Side-chain substitutions in a minibinder against a Desulfovibrio universal stress protein

The target was a universal stress protein from Desulfovibrio, with the sequence: MSYERVLLPVSGKHSGERALKALSQARKLDPREIILLHAVAPSVGSPMPNLTSDKQDVTVKAEALLAPLAAELDHAGIAHQTVILHGLPVETIVKTAREMDAEAIVMFSDGHDDLADKLFGSITEHVLRSTPLPVLVVRQ

The starting design was a 63-residue minibinder, with the sequence: MTERERWREYAARARRHLRKHPGRDDVRFRVRPREFTEDYVILEVEVELDGDWLELYFNLPAP

Folding the sequences together gives this model.
């Protein structure tokens, strides 16, 4: 399979080794370019009383989350972009894939269920229904 | 066209897309329906590449 551009969304929940596994699977699609995306969910007045400073830290944390993946792609000589956007995950993933002309989306999913159609986490399931693009689903 | 014939057509489209990968004549595919509605169908396509099974999903318009 040969794709010009593949979108790989990375969540804080699925970072580290899980994100590297998803990247390894994305590379099997033989992409010319990988877009590394992190969608920063809106802050909902969550109680963070142990945080006295505010948070350009959100951007710094998002960059740190994506940096190991970007380094792996640099070592492999694969073109890539890092994109950090604020928004709800499903909407941000689908919109970014369209606006950046991605040809496939790679999703890590931690949900599975042998019954019915509950094989994915909620975000992956909604993305599958919201995009015409092929979606590669990566599991643990 | 029957539902079974439509399913085979969608599976054939998915297989043709996957076979465009150069140099891979022995790539195995397994296509299964995941979801059918009046508006779309979701197909699960499992592809064996380099000893790993990849799970691809295609959302195609219903005929």

The site centred on a target strand running from V135 to V137. The binder's third strand lay alongside it, with backbone hydrogen bonds from binder E55 to target V137 and from binder Y57 to target V135. Around this pairing, the target offered nonpolar surface at M1, F120, L128, P134 and L136, and positive charge at K28, R129 and R139. All structures and changes in binding described here came from computation, and none was measured. The starting design served as the first lead.

Taken alone, H to F at position 17 gave a variant predicted to bind about as tightly as the current lead. In the binder's first helix, histidine had only grazed target Y3 and P134, whereas phenylalanine rested against both. The fuller contact between rings brought no evident benefit, and histidine was retained.

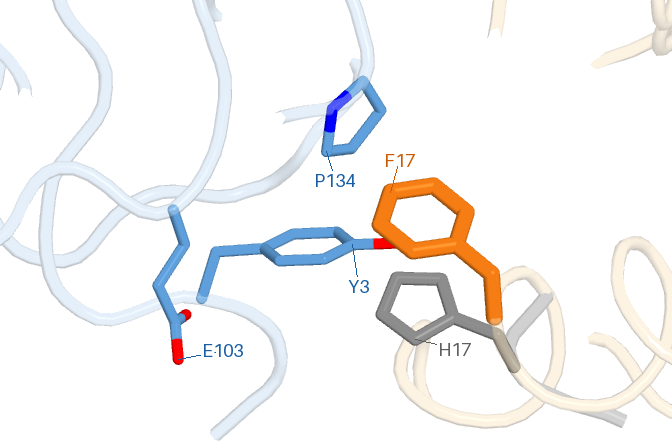
H to F at position 17 near target Y3, E103 and P134, with the old side chain in gray, the new one in orange and target residues in blue. Each close-up shows one of several predicted models, with close polar atoms joined by dashes; the description keeps to bonds found in a majority of the models.

Carrying E to D at position 35 and Y to W at position 57, the binder was expected to attach with much the same firmness. The shorter acid in the first strand preserved the salt bridge to target R129. Tryptophan covered target F120, L128 and V137 as tyrosine had, and also reached L119. There appeared to be room for a larger aromatic ring, but neither substitution was adopted.

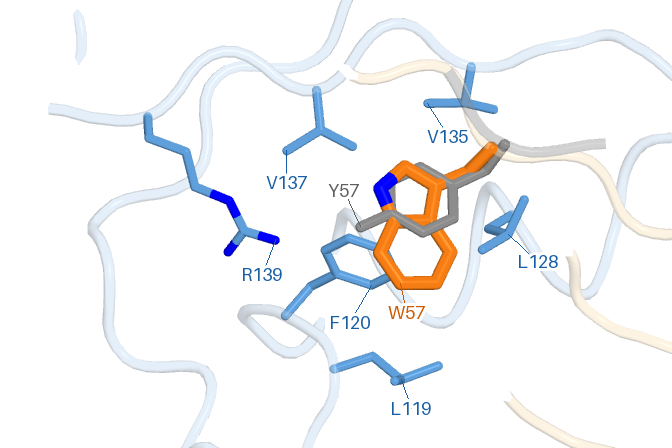
Y to W at position 57, with target L119, F120, L128 and V137.

The form with Y to H at position 57 and N to Y at position 59 was predicted to grip the target less tightly. Histidine kept the same partners, although its ring is smaller and more polar. At position 59, asparagine's hydrogen bond to the backbone of target L128 gave way to tyrosine lying against target R129. Either change could have caused the loss, and both were dropped.

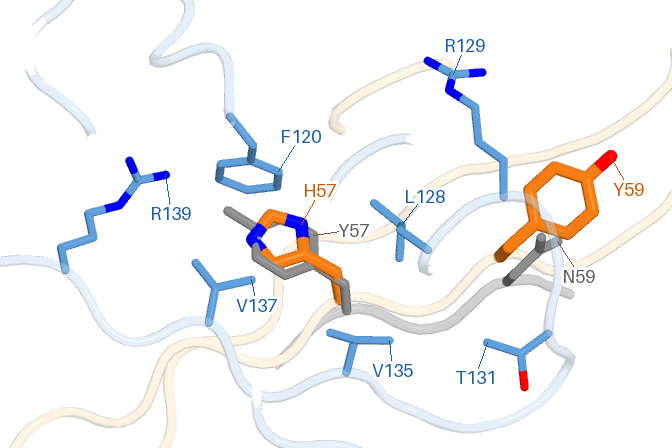
Y to H at position 57 and N to Y at position 59, with target F120, L128, R129 and V137.

By itself, L to Q at position 54 was computed to weaken binding relative to the current lead. Leucine in the third strand had leaned on target K28, while glutamine instead formed a hydrogen bond with target Q25. Binder D52 also lost its packing against K28. An exposed hydrogen bond competes with water, so it probably repaid less than nonpolar contact along the lysine had provided.

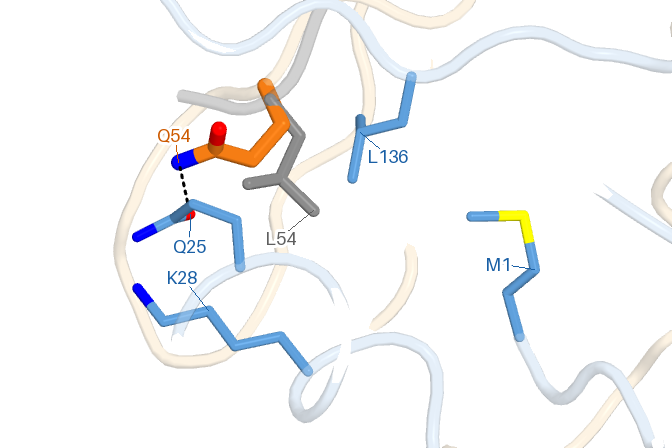
L to Q at position 54, with target Q25, K28 and L136.

With Y to I at position 57, the binder was expected to attach less firmly. Isoleucine maintained the backbone hydrogen bond to target V135 and still met F120 and L128, but no longer reached V137. Although hydrophobic and well suited to a strand, it apparently could not span the patch as the ring had.

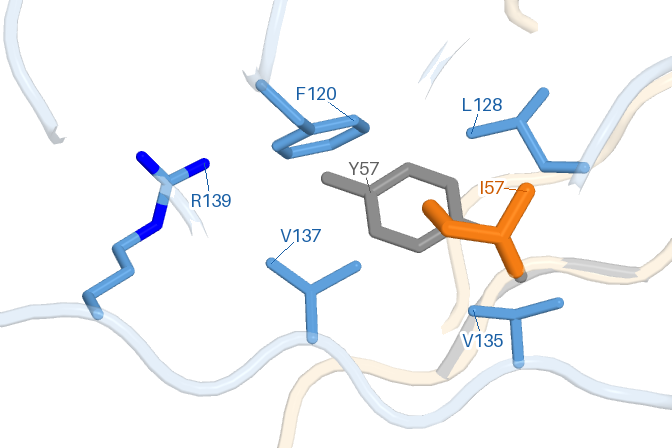
Y to I at position 57, with target F120, L128, V135 and V137.

The form bearing L to K at position 56 was predicted to grip far less tightly. Leucine had sat against target L136 in the middle of the strand pairing. With lysine, the binder could not be placed reliably on the target, so no new contacts could be described. The likely cause was the cost of bringing a charge into a nonpolar part of the interface.

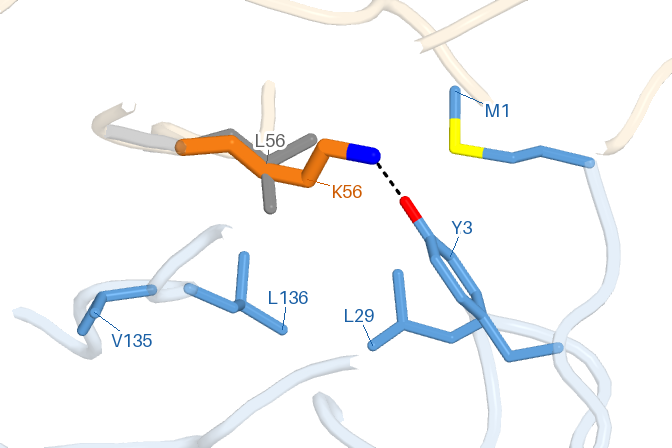
L to K at position 56, with target M1, Y3, L29 and L136.

Taken alone, P to L at position 63 yielded a variant computed to bind more tightly than the current lead. This last residue of the binder lay in a loop and made no persistent contact with the target as either amino acid, so its contacts did not explain the gain. The variant became the current lead. Its model also placed several binder residues near target K118, including E44 and E46 in salt bridges.

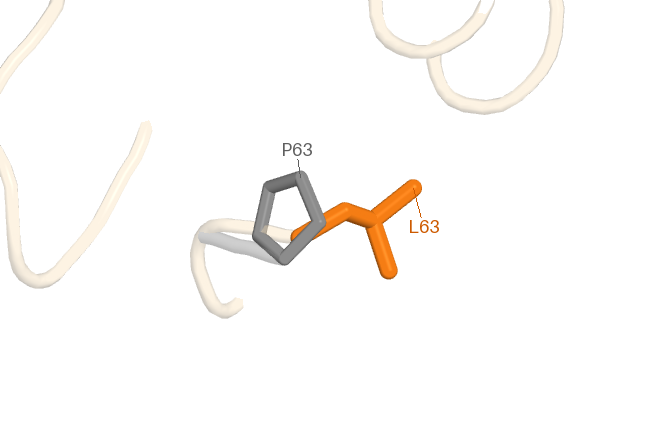
P to L at position 63, with no target residue close enough to be drawn.

Carrying E to D at position 35 and Y to A at position 57, the binder was expected to attach far less firmly. Alanine kept the backbone pairing and some contact with target F120 and L128, but lost V137. Aspartate still bridged to target R129, though it now lay near the like charge of target E125, and binder E44 lost its bridge to K118. Because the same aspartate had been tolerated alongside tryptophan, removal of the ring was the likelier cause.

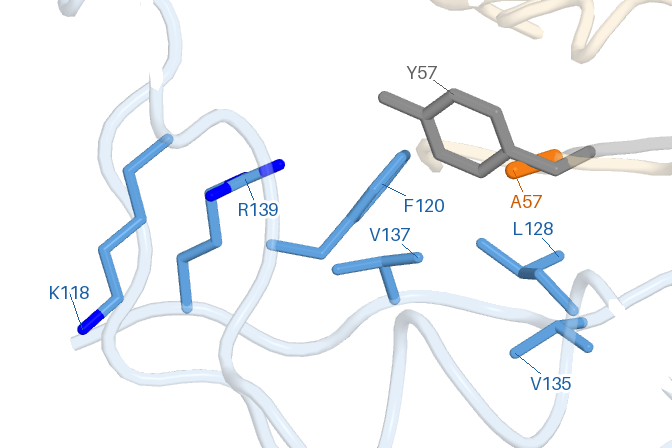
Y to A at position 57, with target K118, F120, L128 and V137.

The form with L to F at position 56 was modelled as gripping about as tightly as the current lead. Leucine touched target M1 and L136, and phenylalanine extended this to L29 and P134. Meanwhile, binder H21 lost its packing against M1 and binder L54 lost its packing against L136, which may have offset the added surface. The lead was unchanged.

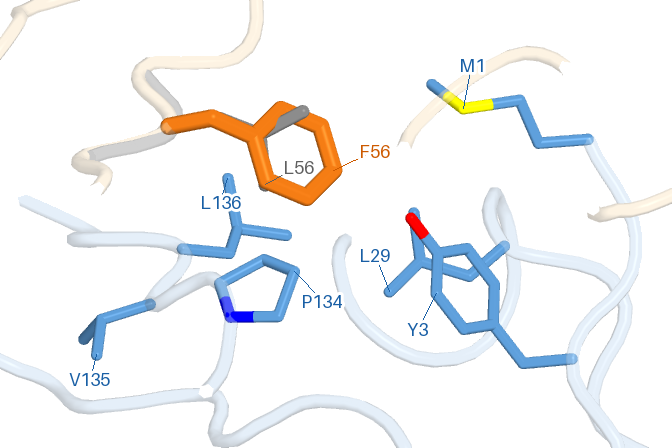
L to F at position 56, with target M1, L29, P134 and L136.

Taken together, D to N at position 50 and Y to F at position 57 were predicted to weaken binding. Position 50, in a loop, had no lasting target contact before or after, and phenylalanine reproduced the contacts of tyrosine. Elsewhere, binder R34 lost its hold on target K118 and F120. The contacts at the substituted positions did not account for the result, and the missing hydroxyl could not be separated from the missing charge.

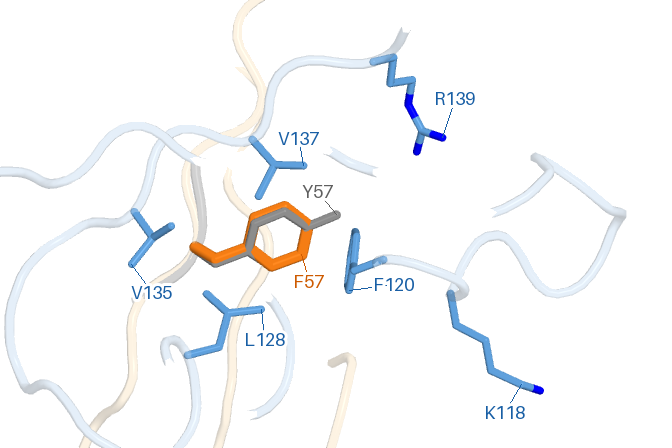
Y to F at position 57, with target K118, F120, L128 and V137.

With H to F at position 21 and E to N at position 46, the binder was expected to attach with roughly equal firmness. Histidine had lain against target M1 and S2 and hydrogen-bonded to the M1 backbone, whereas phenylalanine met target L29. Asparagine in the second strand gave up the salt bridge to target K118. The new nonpolar contact may have balanced these losses, or all may have mattered little. The pair was not kept.

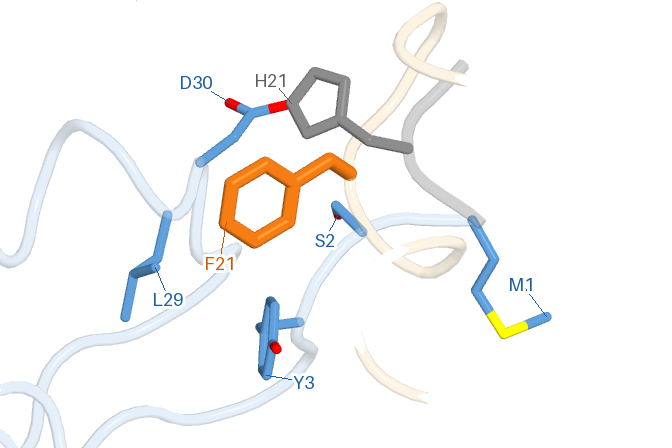
H to F at position 21, with target M1, S2, Y3 and L29.

The form combining P to L at position 22 with N to R at position 59 was predicted to grip more tightly. Asparagine had hydrogen-bonded to the backbone of target L128 and R129. Arginine bonded to the backbone of R129 and T131 and also lay along R129, its long side chain apparently suiting this stretch despite the like charge. In the first helix, position 22 exchanged a glancing contact with target S2 for similarly light ones with Y3 and L29, and removing proline may have favored the helix. Neither substitution was isolated, and both entered the current lead.

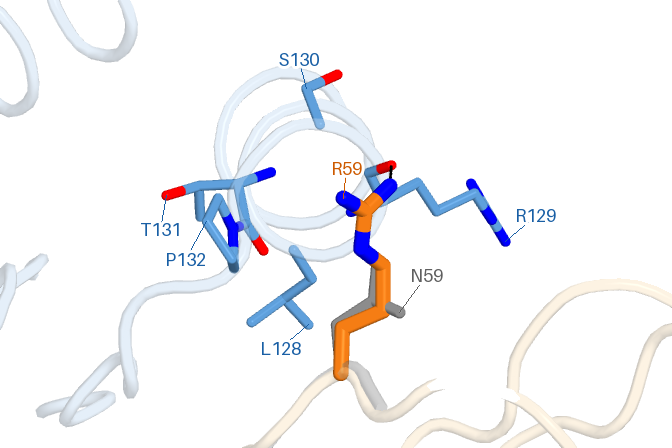
N to R at position 59, with target L128, R129, S130 and T131.

As a pair, H to Y at position 21 and Y to Q at position 40 left computed binding about level with the current lead. Tyrosine at position 21 met target Y3 and E103 just as histidine did in this lead, while glutamine gave up a marginal contact with target R129. The larger ring at position 21 found no new partner, and neither substitution was carried forward.

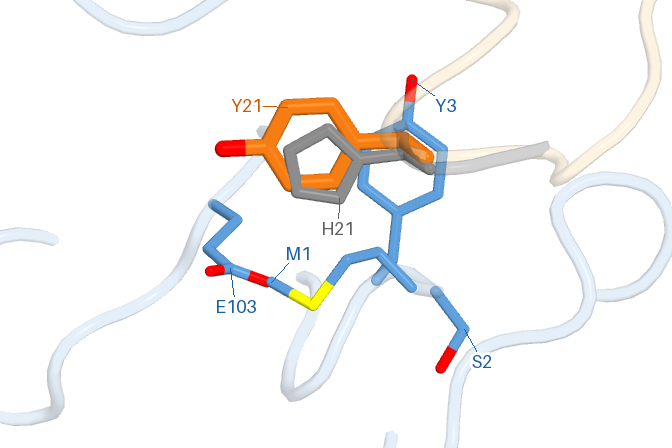
H to Y at position 21, with target M1, S2, Y3 and E103.

Carrying Y to V at position 40 and L to A at position 54, the binder was expected to attach less firmly. Leucine had pressed against target K28 and L136, but alanine only brushed Q25 and L136. Valine lost the faint contact with target R129, against which binder E35 also ceased to pack. The result agreed with the earlier cost of replacing L54, although position 40 could also have contributed.

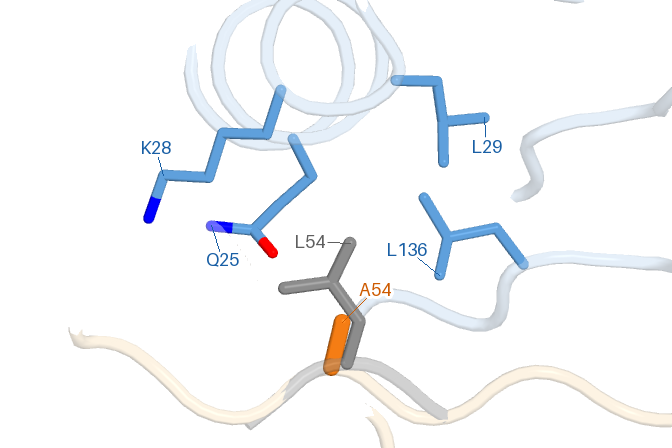
L to A at position 54, with target Q25, K28, L29 and L136.

The form with H to K at position 21 and L to F at position 56 was predicted to grip more tightly. Lysine stayed against target Y3 and turned a simple contact with target E103 into a salt bridge. Phenylalanine kept target L136 and added L29. Since phenylalanine alone had been neutral in an earlier lead, the new charge pair was a plausible source of the gain, though the substitutions may have acted jointly. Both passed into the current lead.

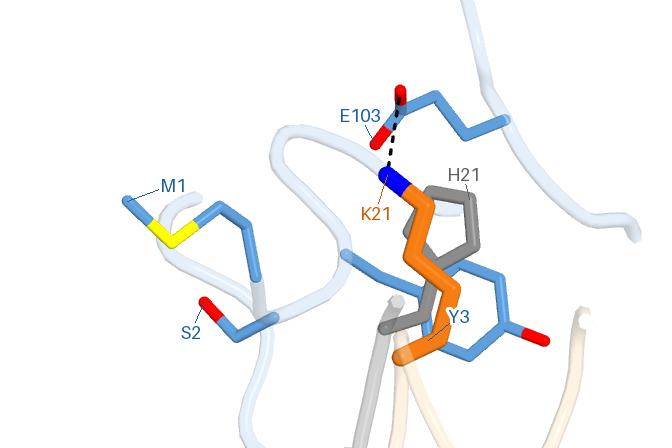
H to K at position 21, with target M1, S2, Y3 and E103.

Taken together, K to R at position 20 and L to I at position 49 gave a variant computed to bind about as tightly as the current lead. A backbone hydrogen bond between position 20 and target M1 was replaced by packing against that residue, and position 49 remained at the fringe of target K28. Both substitutions conserved the character of the side chain, and neither was retained.

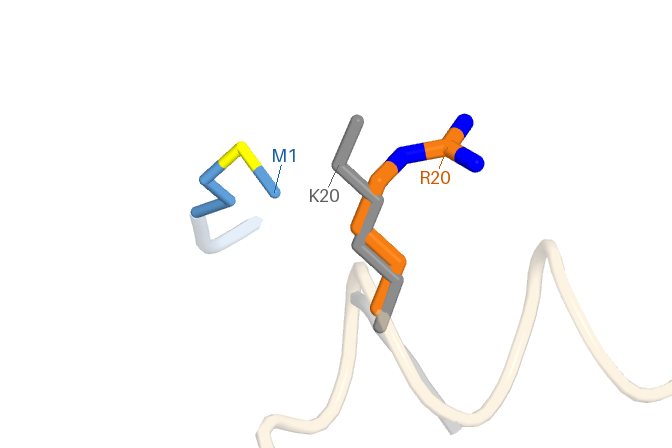
K to R at position 20, with target M1.

With Y to I at position 40, the binder was expected to attach less firmly. Both side chains only skimmed target R129, so the direct contact explained little. However, binder E35 and I42 both lost their packing against that arginine, suggesting an indirect effect. Valine at position 40 had also appeared in a variant predicted to be weaker, whereas glutamine had appeared in a neutral one, so branching near the backbone may have mattered more than losing the ring.

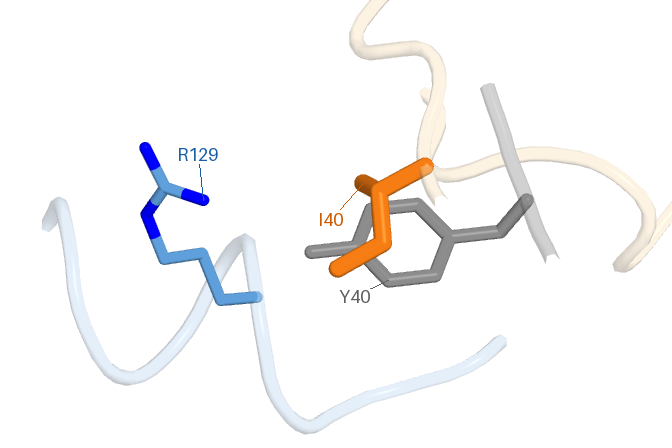
Y to I at position 40, with target R129.

The best design overall carried H to K at position 21, P to L at position 22, L to F at position 56, N to R at position 59 and P to L at position 63. It was predicted to bind far better than the starting design, and its interface was modelled with confidence. Its sequence was: MTERERWREYAARARRHLRKKLGRDDVRFRVRPREFTEDYVILEVEVELDGDWLEFYFRLPAL

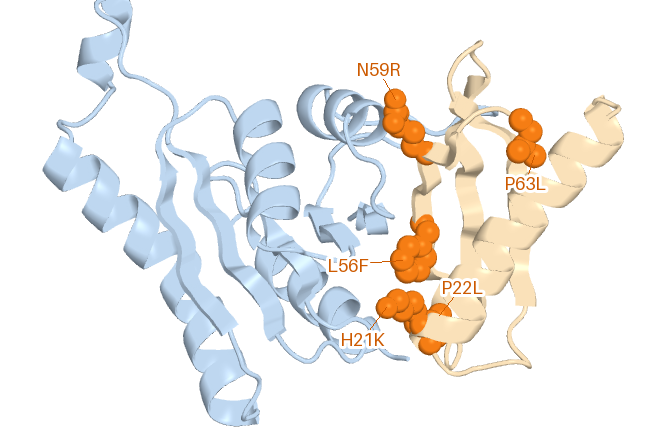
The whole final complex, with the target in pale blue, the binder in pale orange and the side chains that differ from the start as orange spheres.

The predictions favored a binder whose third strand paired with target V135 and V137 and presented substantial nonpolar side chains. Binder position 57 was best served by tyrosine, with tryptophan apparently tolerated, across target F120, L128 and V137. Position 56 called for leucine or phenylalanine against target L136, and position 54 for leucine near target Q25 and K28. Around this core, the favored combinations placed lysine at position 21 beside target E103, leucine at position 22 against target L29, and arginine at position 59 along the backbone of target R129. Binder acids at positions 35, 44, 46, 52 and 55 complemented the target's basic residues, although their individual worth was not established, and leucine at position 63 was favored for no visible reason. The predictions argued most strongly against lysine at position 56 and a small side chain at position 57, and also against isoleucine at position 40 or 57 and a polar or shortened residue at position 54.